Interviewer: What is the target?

Designer: A DUF1697 domain-containing protein from Thermoplasmata, possibly a single domain of it. The binder is a 79-residue minibinder.

Interviewer: The target sequence is: MMKKGVAFLHAVGMFGHNNMTQKQLTEVFNQTNKDFNILGFDGNDNIVFEKRDDVHYATVGKIIEKTLEKKLKIRVAVTTRSMHTLKRIVSRYG

The starting binder is: MTLSEFIDHLKRMVRTGGIAEEILDSVENFVSTQKNPKMKKRFKKVLKRLQKSAKNYSPMELVDEIEKEFKEIDKELNN

A model of the two together, with the target as the first chain:
């Protein structure tokens, strides 16, 4: 069963992902990873994904970090949250 | 994912503005992925205690307590 999450990209220093485009993100993650799939992007700071139940959200974050460094030479720190957690927090305002 | 790698992720969450609820949910998901039943049971007890007392901790204090308790359990069960 696939579970949804969001990866938050945080610049490391002055040159992190500030110049990265959604087109670059799409091209980098065009191929399916066996552990997770990209579902969409929110700007260049957030990546929506789904993962297998046995893969931790933090593992997805680490793979994204490594992939961006390898393919785009961009240093970013990535944190992840489950979609369930985000929806619960947001629901306090709705 | 190793325990040390997971703890590093939690610290990163705090440094980028993560709140206690997000930290504890991430820990709950980590515990749910543990294969060793004895380790999982011990981790779950720590998590339940911290969930009950979360208002007494800053996010970083929660991570420090998780790091301390989970590393001790890991040491005990793998020695």
């Amino acid at each position: 069963m696939m579970k949804k999450g969001v990866a938050f990209l945080h610049a490391v220093g002055m040159f992190g992902h500030n110049n990265m485009t959604q087109k670059q993100l799409t091209e980098v993650f065009n191929q399916t990873n066996k552990d997770f799939n990209i579902l969409g992007f929110d700007g260049n700071d957030n990546i929506v994904f789904e993962k297998r139940d046995d893969v931790h959200y933090a593992t997805v974050g680490k793979i994204i970090e490594k992939t961006l460094e390898k393919k785009l030479k961009i240093r970013v720190a990535v944190t992840t949250r489950s979609m369930h957690t985000l929806k619960r927090i947001v629901s306090r305002y709705g | 994912m190793t325990l040390s790698e997971f703890i590093d992720h939690l610290k990163r969450m705090v440094r980028t503005g993560g709140i206690a609820e997000e930290i504890l949910d991430s820990v709950e998901n980590f515990v749910s992925t543990q294969k060793n039943p004895k380790m999982k049971k011990r981790f779950k007890k720590v998590l339940k205690r911290l969930q009950k007392s979360a208002k007494n901790y800053s996010p970083m204090e929660l991570v420090d307590e998780i790091e301390k308790e989970f590393k001790e359990i890991d040491k005990e069960l793998n020695n």

Where do they meet?

Designer: The target's site includes a loop from D53 to H56, a strand from A77 to R81, and helical residues such as E65, T85, R88 and R92. The binder's first helix lies along the strand, while its second runs from those helical arginines to the loop. Every structure and outcome here comes from prediction, and none is measured.

Interviewer: With the starting binder as the current lead, what do E5->D and M13->F do together?

Designer: Predicted affinity decreases sharply. In the first helix, the binder's E5 only grazes the target's K62, while M13 rests against T79 and R81. The candidate has no reliable placement. A rigid ring may fit poorly where flexible methionine lies, but the two mutations can't be separated.

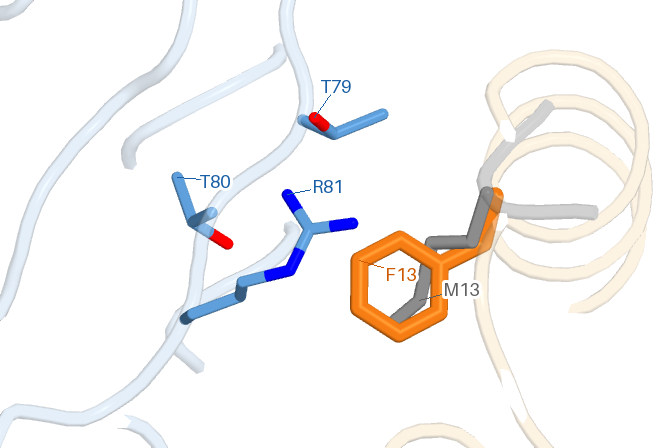
M13->F near the target's T79, T80 and R81, with the old side chain gray, the new one orange and target residues blue. In every panel, a dashed line is a polar contact in that particular model; a bond that most other predictions lack is treated as absent in the text.

Interviewer: What about R12->E with E21->D?

Designer: The pair is predicted to be neutral, and isn't kept. The binder's position 12 loses its salt bridge to the target's E65 and its hydrogen bond to the V78 backbone, but still lies against A77 and T79. In the second helix, the shorter D21 pairs with the target's R92 and lets go of R88. The contacts don't explain why these losses cost so little.

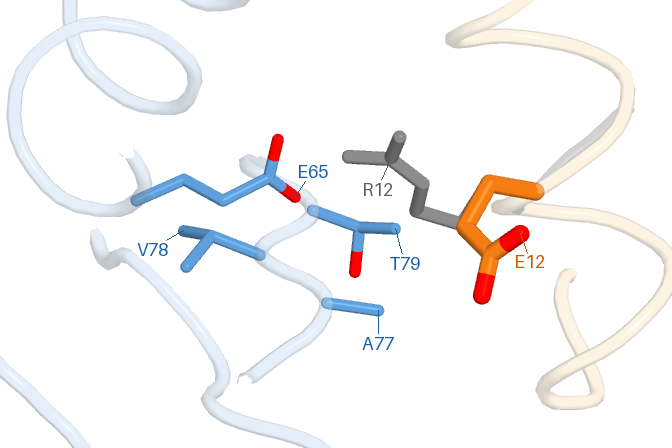
R12->E beside the target's E65, A77, V78 and T79.

Interviewer: And D25->E?

Designer: It is predicted to diminish binding greatly. The binder's D25, in the second helix, sits against the target's T85, hydrogen-bonds to it and forms a salt bridge with R88. Glutamate keeps the charge, yet the complex becomes uncertain, suggesting that reach matters here.

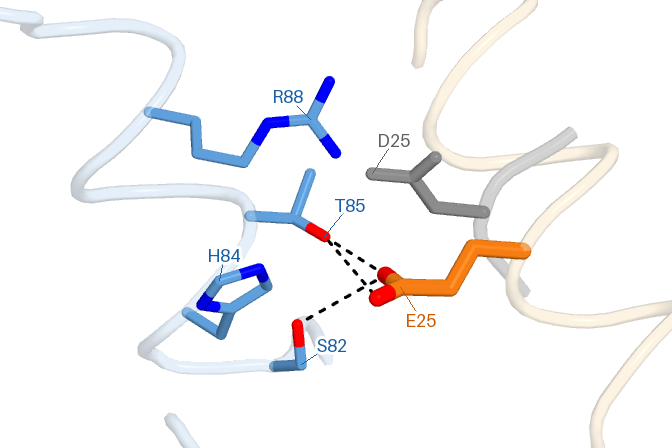
D25->E with the target's S82, H84, T85 and R88.

Interviewer: How does S26->D fare?

Designer: Predicted binding is weaker. The binder's S26 hydrogen-bonds to the target's H56 through its own backbone, which aspartate could also do. Still, this candidate has no dependable binding mode, and the contacts don't say why.

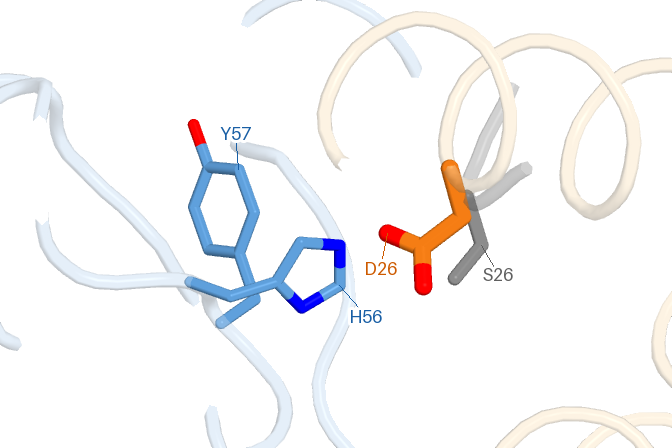
S26->D next to the target's H56 and Y57.

Interviewer: What happens with T16->L?

Designer: It is expected to hurt badly. The binder's T16, late in the first helix, nestles against the target's H10. Leucine is larger and lacks the hydroxyl, so crowding is plausible, though the placement is too uncertain to confirm it.

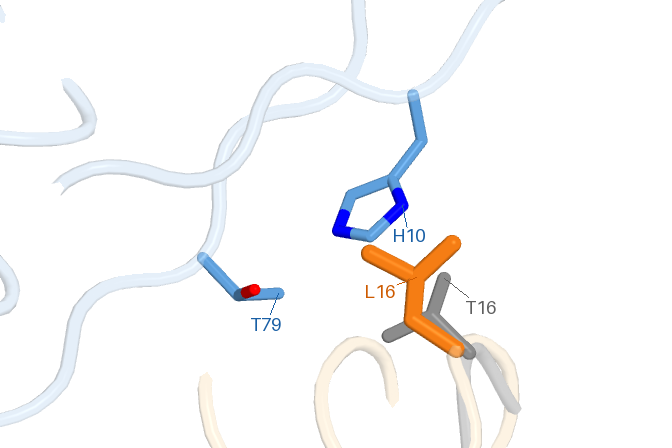
T16->L, laid onto the earlier design's pose, near the target's H10 and T79.

Interviewer: And R12->W?

Designer: Predicted affinity falls steeply, and no clear arrangement emerges. Tryptophan can't reproduce arginine's salt bridge to the target's E65, but the glutamate candidate manages without it. The broad ring more likely fits badly against A77 and T79.

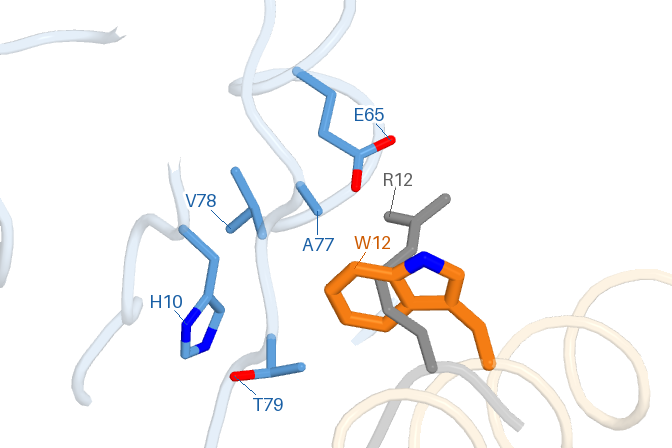
R12->W among the target's H10, E65, A77, V78 and T79.

Interviewer: How about R12->Y with E21->I?

Designer: Together they are predicted to be strongly deleterious, leaving the binder's position unresolved. Tyrosine puts another ring by the target's strand, and isoleucine removes the acid that pairs with the target's R88 and R92. Either could be responsible.

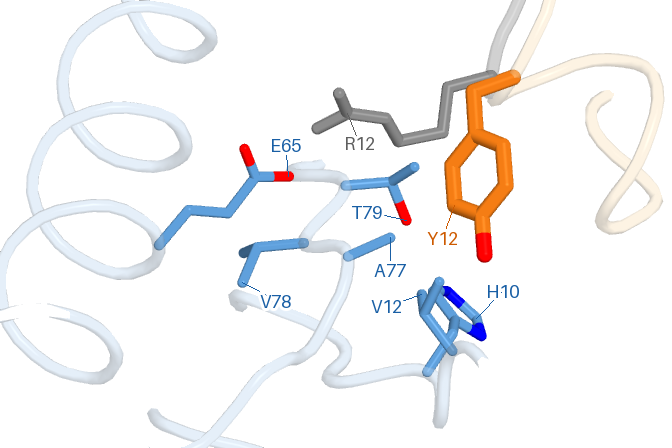
R12->Y with the target's H10, V12, E65, A77, V78 and T79.

Interviewer: What does G18->N do?

Designer: Predicted binding is much weaker, with no trustworthy complex. The binder's G18 lies in the loop between the two helices and only brushes the target's R81. Glycine may permit a turn or a close approach that a side chain disrupts.

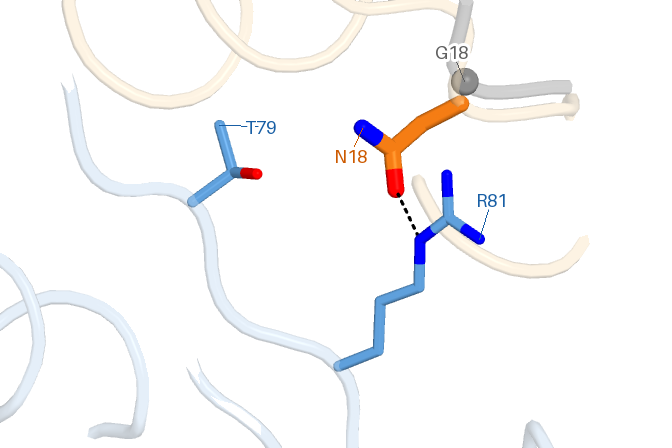
G18->N near the target's T79 and R81.

Interviewer: And F6->L with R12->V?

Designer: That combination is expected to hurt considerably, and its docking is unclear. The binder's F6, in the first helix, leans on the target's H56, and leucine removes that aromatic contact. Short, branched valine may cover A77 and T79 poorly and is less suited to a helix. Neither effect is isolated.

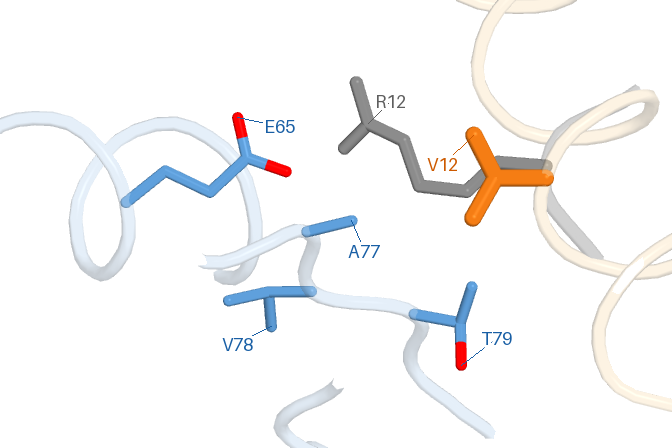
R12->V beside the target's E65, A77, V78 and T79.

Interviewer: What about F30->Y?

Designer: Predicted affinity is essentially unchanged, so F30 stays. Either ring in the binder's second helix rests against the target's H56. The hydrogen bond from the binder's backbone to H56 disappears, and the added hydroxyl finds no partner on the target.

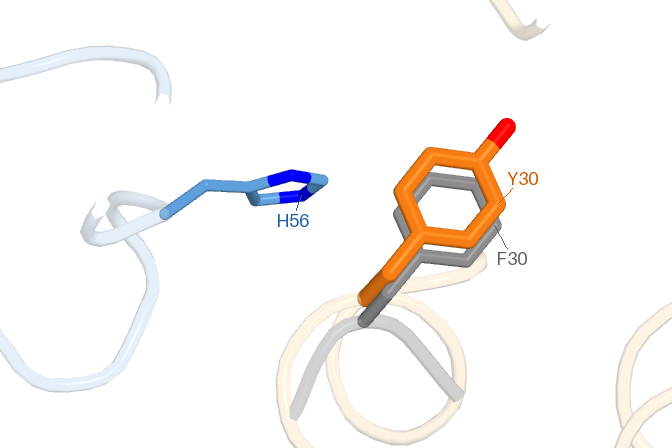
F30->Y against the target's H56.

Interviewer: How do I19->K and E21->D fare together?

Designer: They are predicted to diminish binding severely, with no settled placement. The binder's loop residue I19 lightly touches the target's I89, and lysine brings a positive charge toward R88 and R92. Since D21 is tolerated alongside E12, lysine is the likelier cause, though it isn't tested alone.

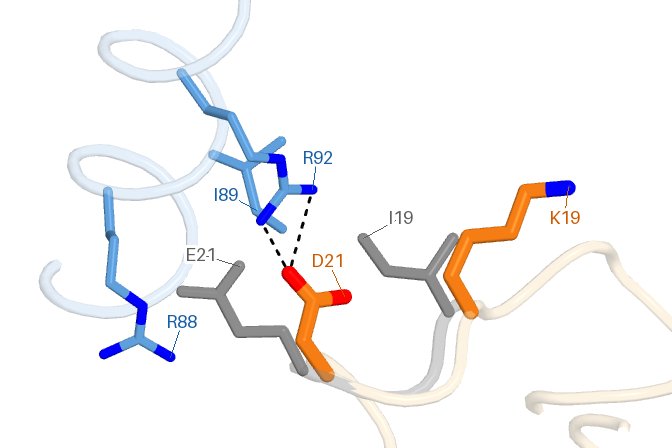
E21->D and I19->K near the target's R88, I89 and R92.

Interviewer: And E21->Y?

Designer: Predicted affinity decreases substantially. Tyrosine can't replace the salt bridges from the binder's E21 to the target's R88 and R92, and the model can't place the candidate with any certainty. Those arginines appear to prefer an acid.

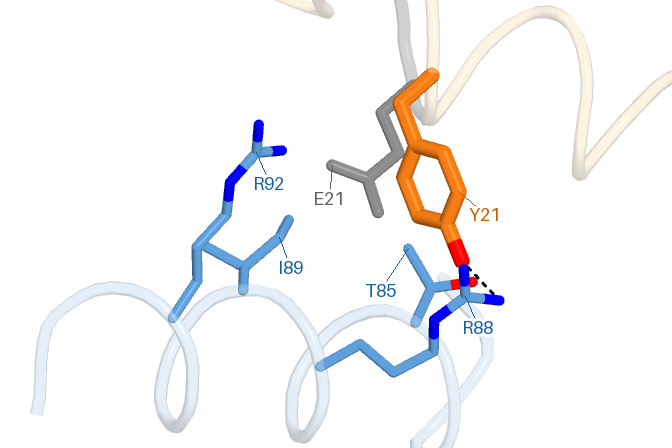
E21->Y with the target's T85, R88, I89 and R92.

Interviewer: What comes of T33->I?

Designer: It is predicted to boost binding, and this candidate becomes the current lead. The binder's T33, far along the second helix, scarcely reaches the target's D53, whereas isoleucine settles against D54 and H56. The larger nonpolar side chain probably fills spare room beside that loop.

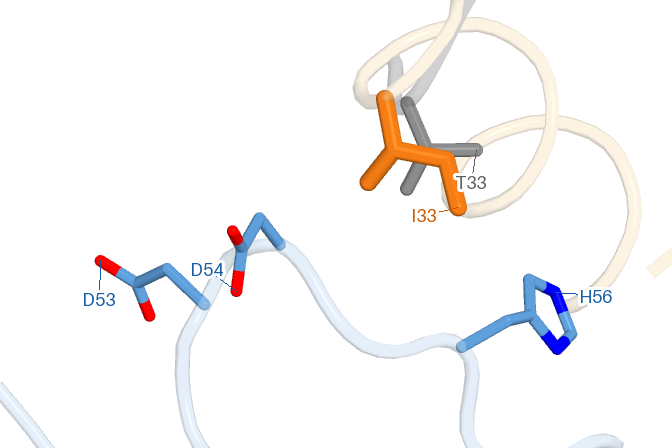
T33->I beside the target's D53, D54 and H56.

Interviewer: On that background, what does D25->I do?

Designer: Predicted binding is far weaker, and the complex is poorly defined. Isoleucine can neither hydrogen-bond to the target's T85 nor pair with R88, and nonpolar bulk seems no substitute. The binder keeps D25.

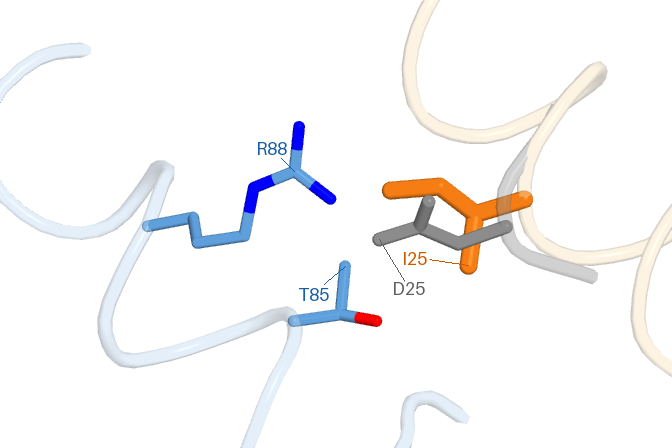
D25->I facing the target's T85 and R88.

Interviewer: And N29->E?

Designer: Predicted affinity increases greatly, so E29 joins I33 in the current lead. This second-helix position stays against the target's H56 and Y57, but trades a hydrogen bond to H56 for a salt bridge with K51. The new charge pairing is the likely source of the gain.

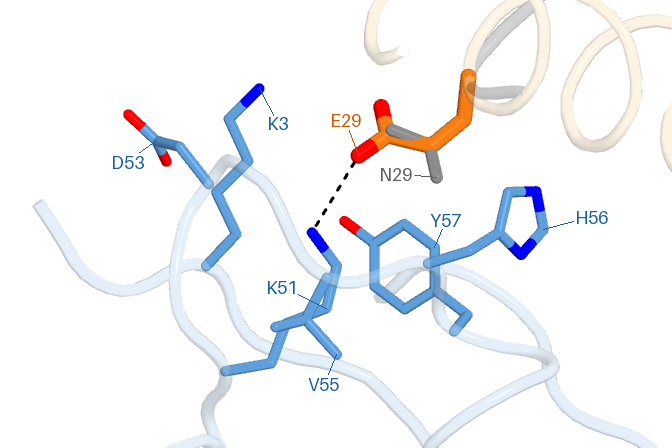
N29->E among the target's K3, K51, D53, V55, H56 and Y57.

Interviewer: What about F6->E with S26->D?

Designer: The pair is expected to help, and both carry forward into the current lead. The binder's E6 replaces ring contact with a hydrogen bond to the target's H56, while D26 keeps the backbone bond to that histidine. S26->D alone is predicted to hurt the starting binder, but I33 and E29 are now present too, so the credit can't be assigned.

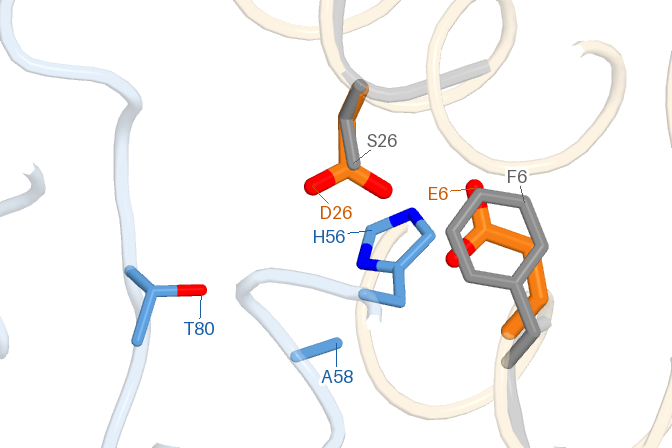
F6->E and S26->D near the target's H56, A58 and T80.

Interviewer: How does D25->N fare?

Designer: It is predicted to be deleterious, so D25 remains. Asparagine keeps the contact and hydrogen bond with the target's T85 but loses the salt bridge to R88. The binder's E21 also stops resting against R88, while I19 closes on I89. With shape nearly preserved, the missing charge is the probable cause.

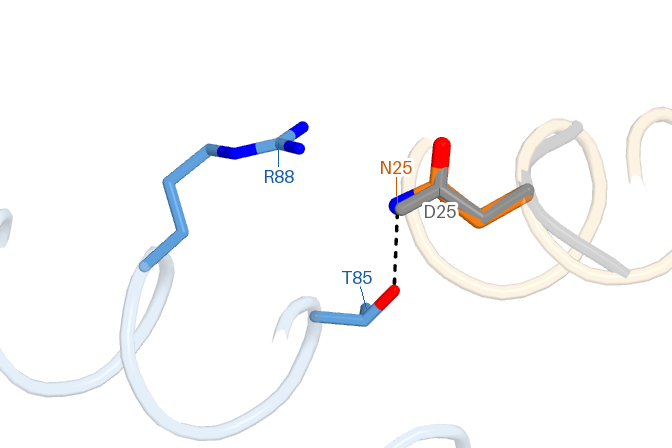
D25->N by the target's T85 and R88.

Interviewer: And E29->D?

Designer: Predicted binding is about the same, and E29 stays. Aspartate retains the salt bridge to the target's K51 and the contacts with H56 and Y57, adding hydrogen bonds to H56 and the Y57 backbone. Elsewhere, the binder's E6 moves against H56 and D26 bonds to it by side chain instead of backbone, while M1 leaves H56 and H9 loses a hydrogen bond to T80. These shifts may cancel out.

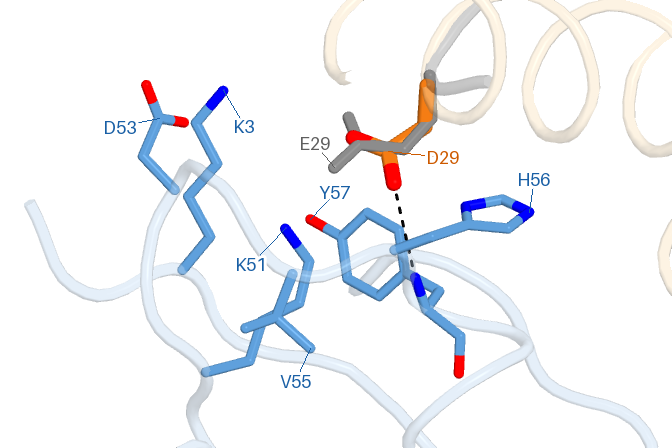
E29->D among the target's K3, K51, D53, V55, H56 and Y57.

Interviewer: What does E21->K do?

Designer: Predicted affinity decreases, and the mutation is dropped. Lysine still lies against the target's R88, but the salt bridges to R88 and R92 are gone. Its positive charge now sits close to R88, where repulsion is likely.

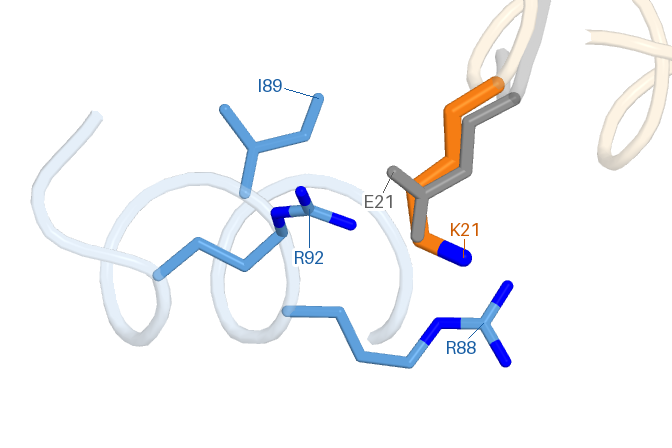
E21->K near the target's R88, I89 and R92.

Interviewer: Which design comes out best overall?

Designer: The one carrying T33->I, N29->E, F6->E and S26->D. Its predicted binding is much stronger than the starting binder's, and its interface is modelled with confidence.

Its sequence is: MTLSEEIDHLKRMVRTGGIAEEILDDVEEFVSIQKNPKMKKRFKKVLKRLQKSAKNYSPMELVDEIEKEFKEIDKELNN

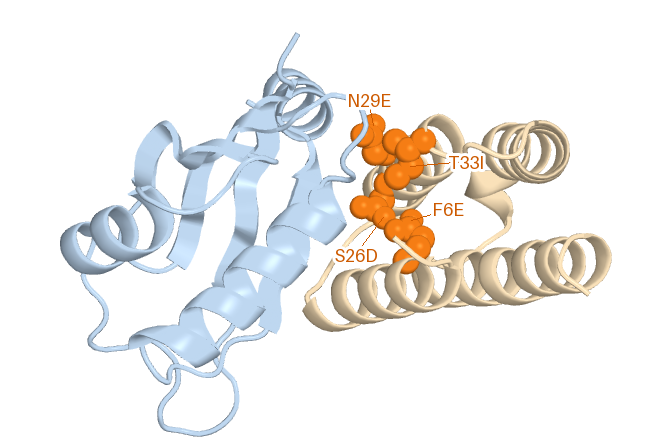
The final complex, with the target pale blue, the binder pale orange and the side chains that differ from the start as orange spheres.

Interviewer: So what does this target want from a binder?

Designer: The predictions favor acids on the second helix facing the target's basic residues. The binder's E21 pairs with R88 and R92, and E22, never varied, pairs with R81. Position 25 favors aspartate specifically, apparently for both its charge and its length beside T85 and R88. Position 29 accepts either acid opposite K51.

Around the target's H56, they favor isoleucine at binder position 33 and accept phenylalanine or tyrosine at 30. E6 and D26 are supported only as a pair, with I33 and E29 present.

Along the target's strand, the binder's H9, R12, M13 and T16 carry the contact, and the predictions favor keeping them, along with G18 and I19 in the loop. They argue against tryptophan at 12, leucine at 16 and asparagine at 18. Rings at 12 or 13, valine at 12 and lysine at 19 are also suspect, though tyrosine, phenylalanine, valine and lysine there appear only in paired mutations. At 21 and 25, they disfavor giving up the negative charge.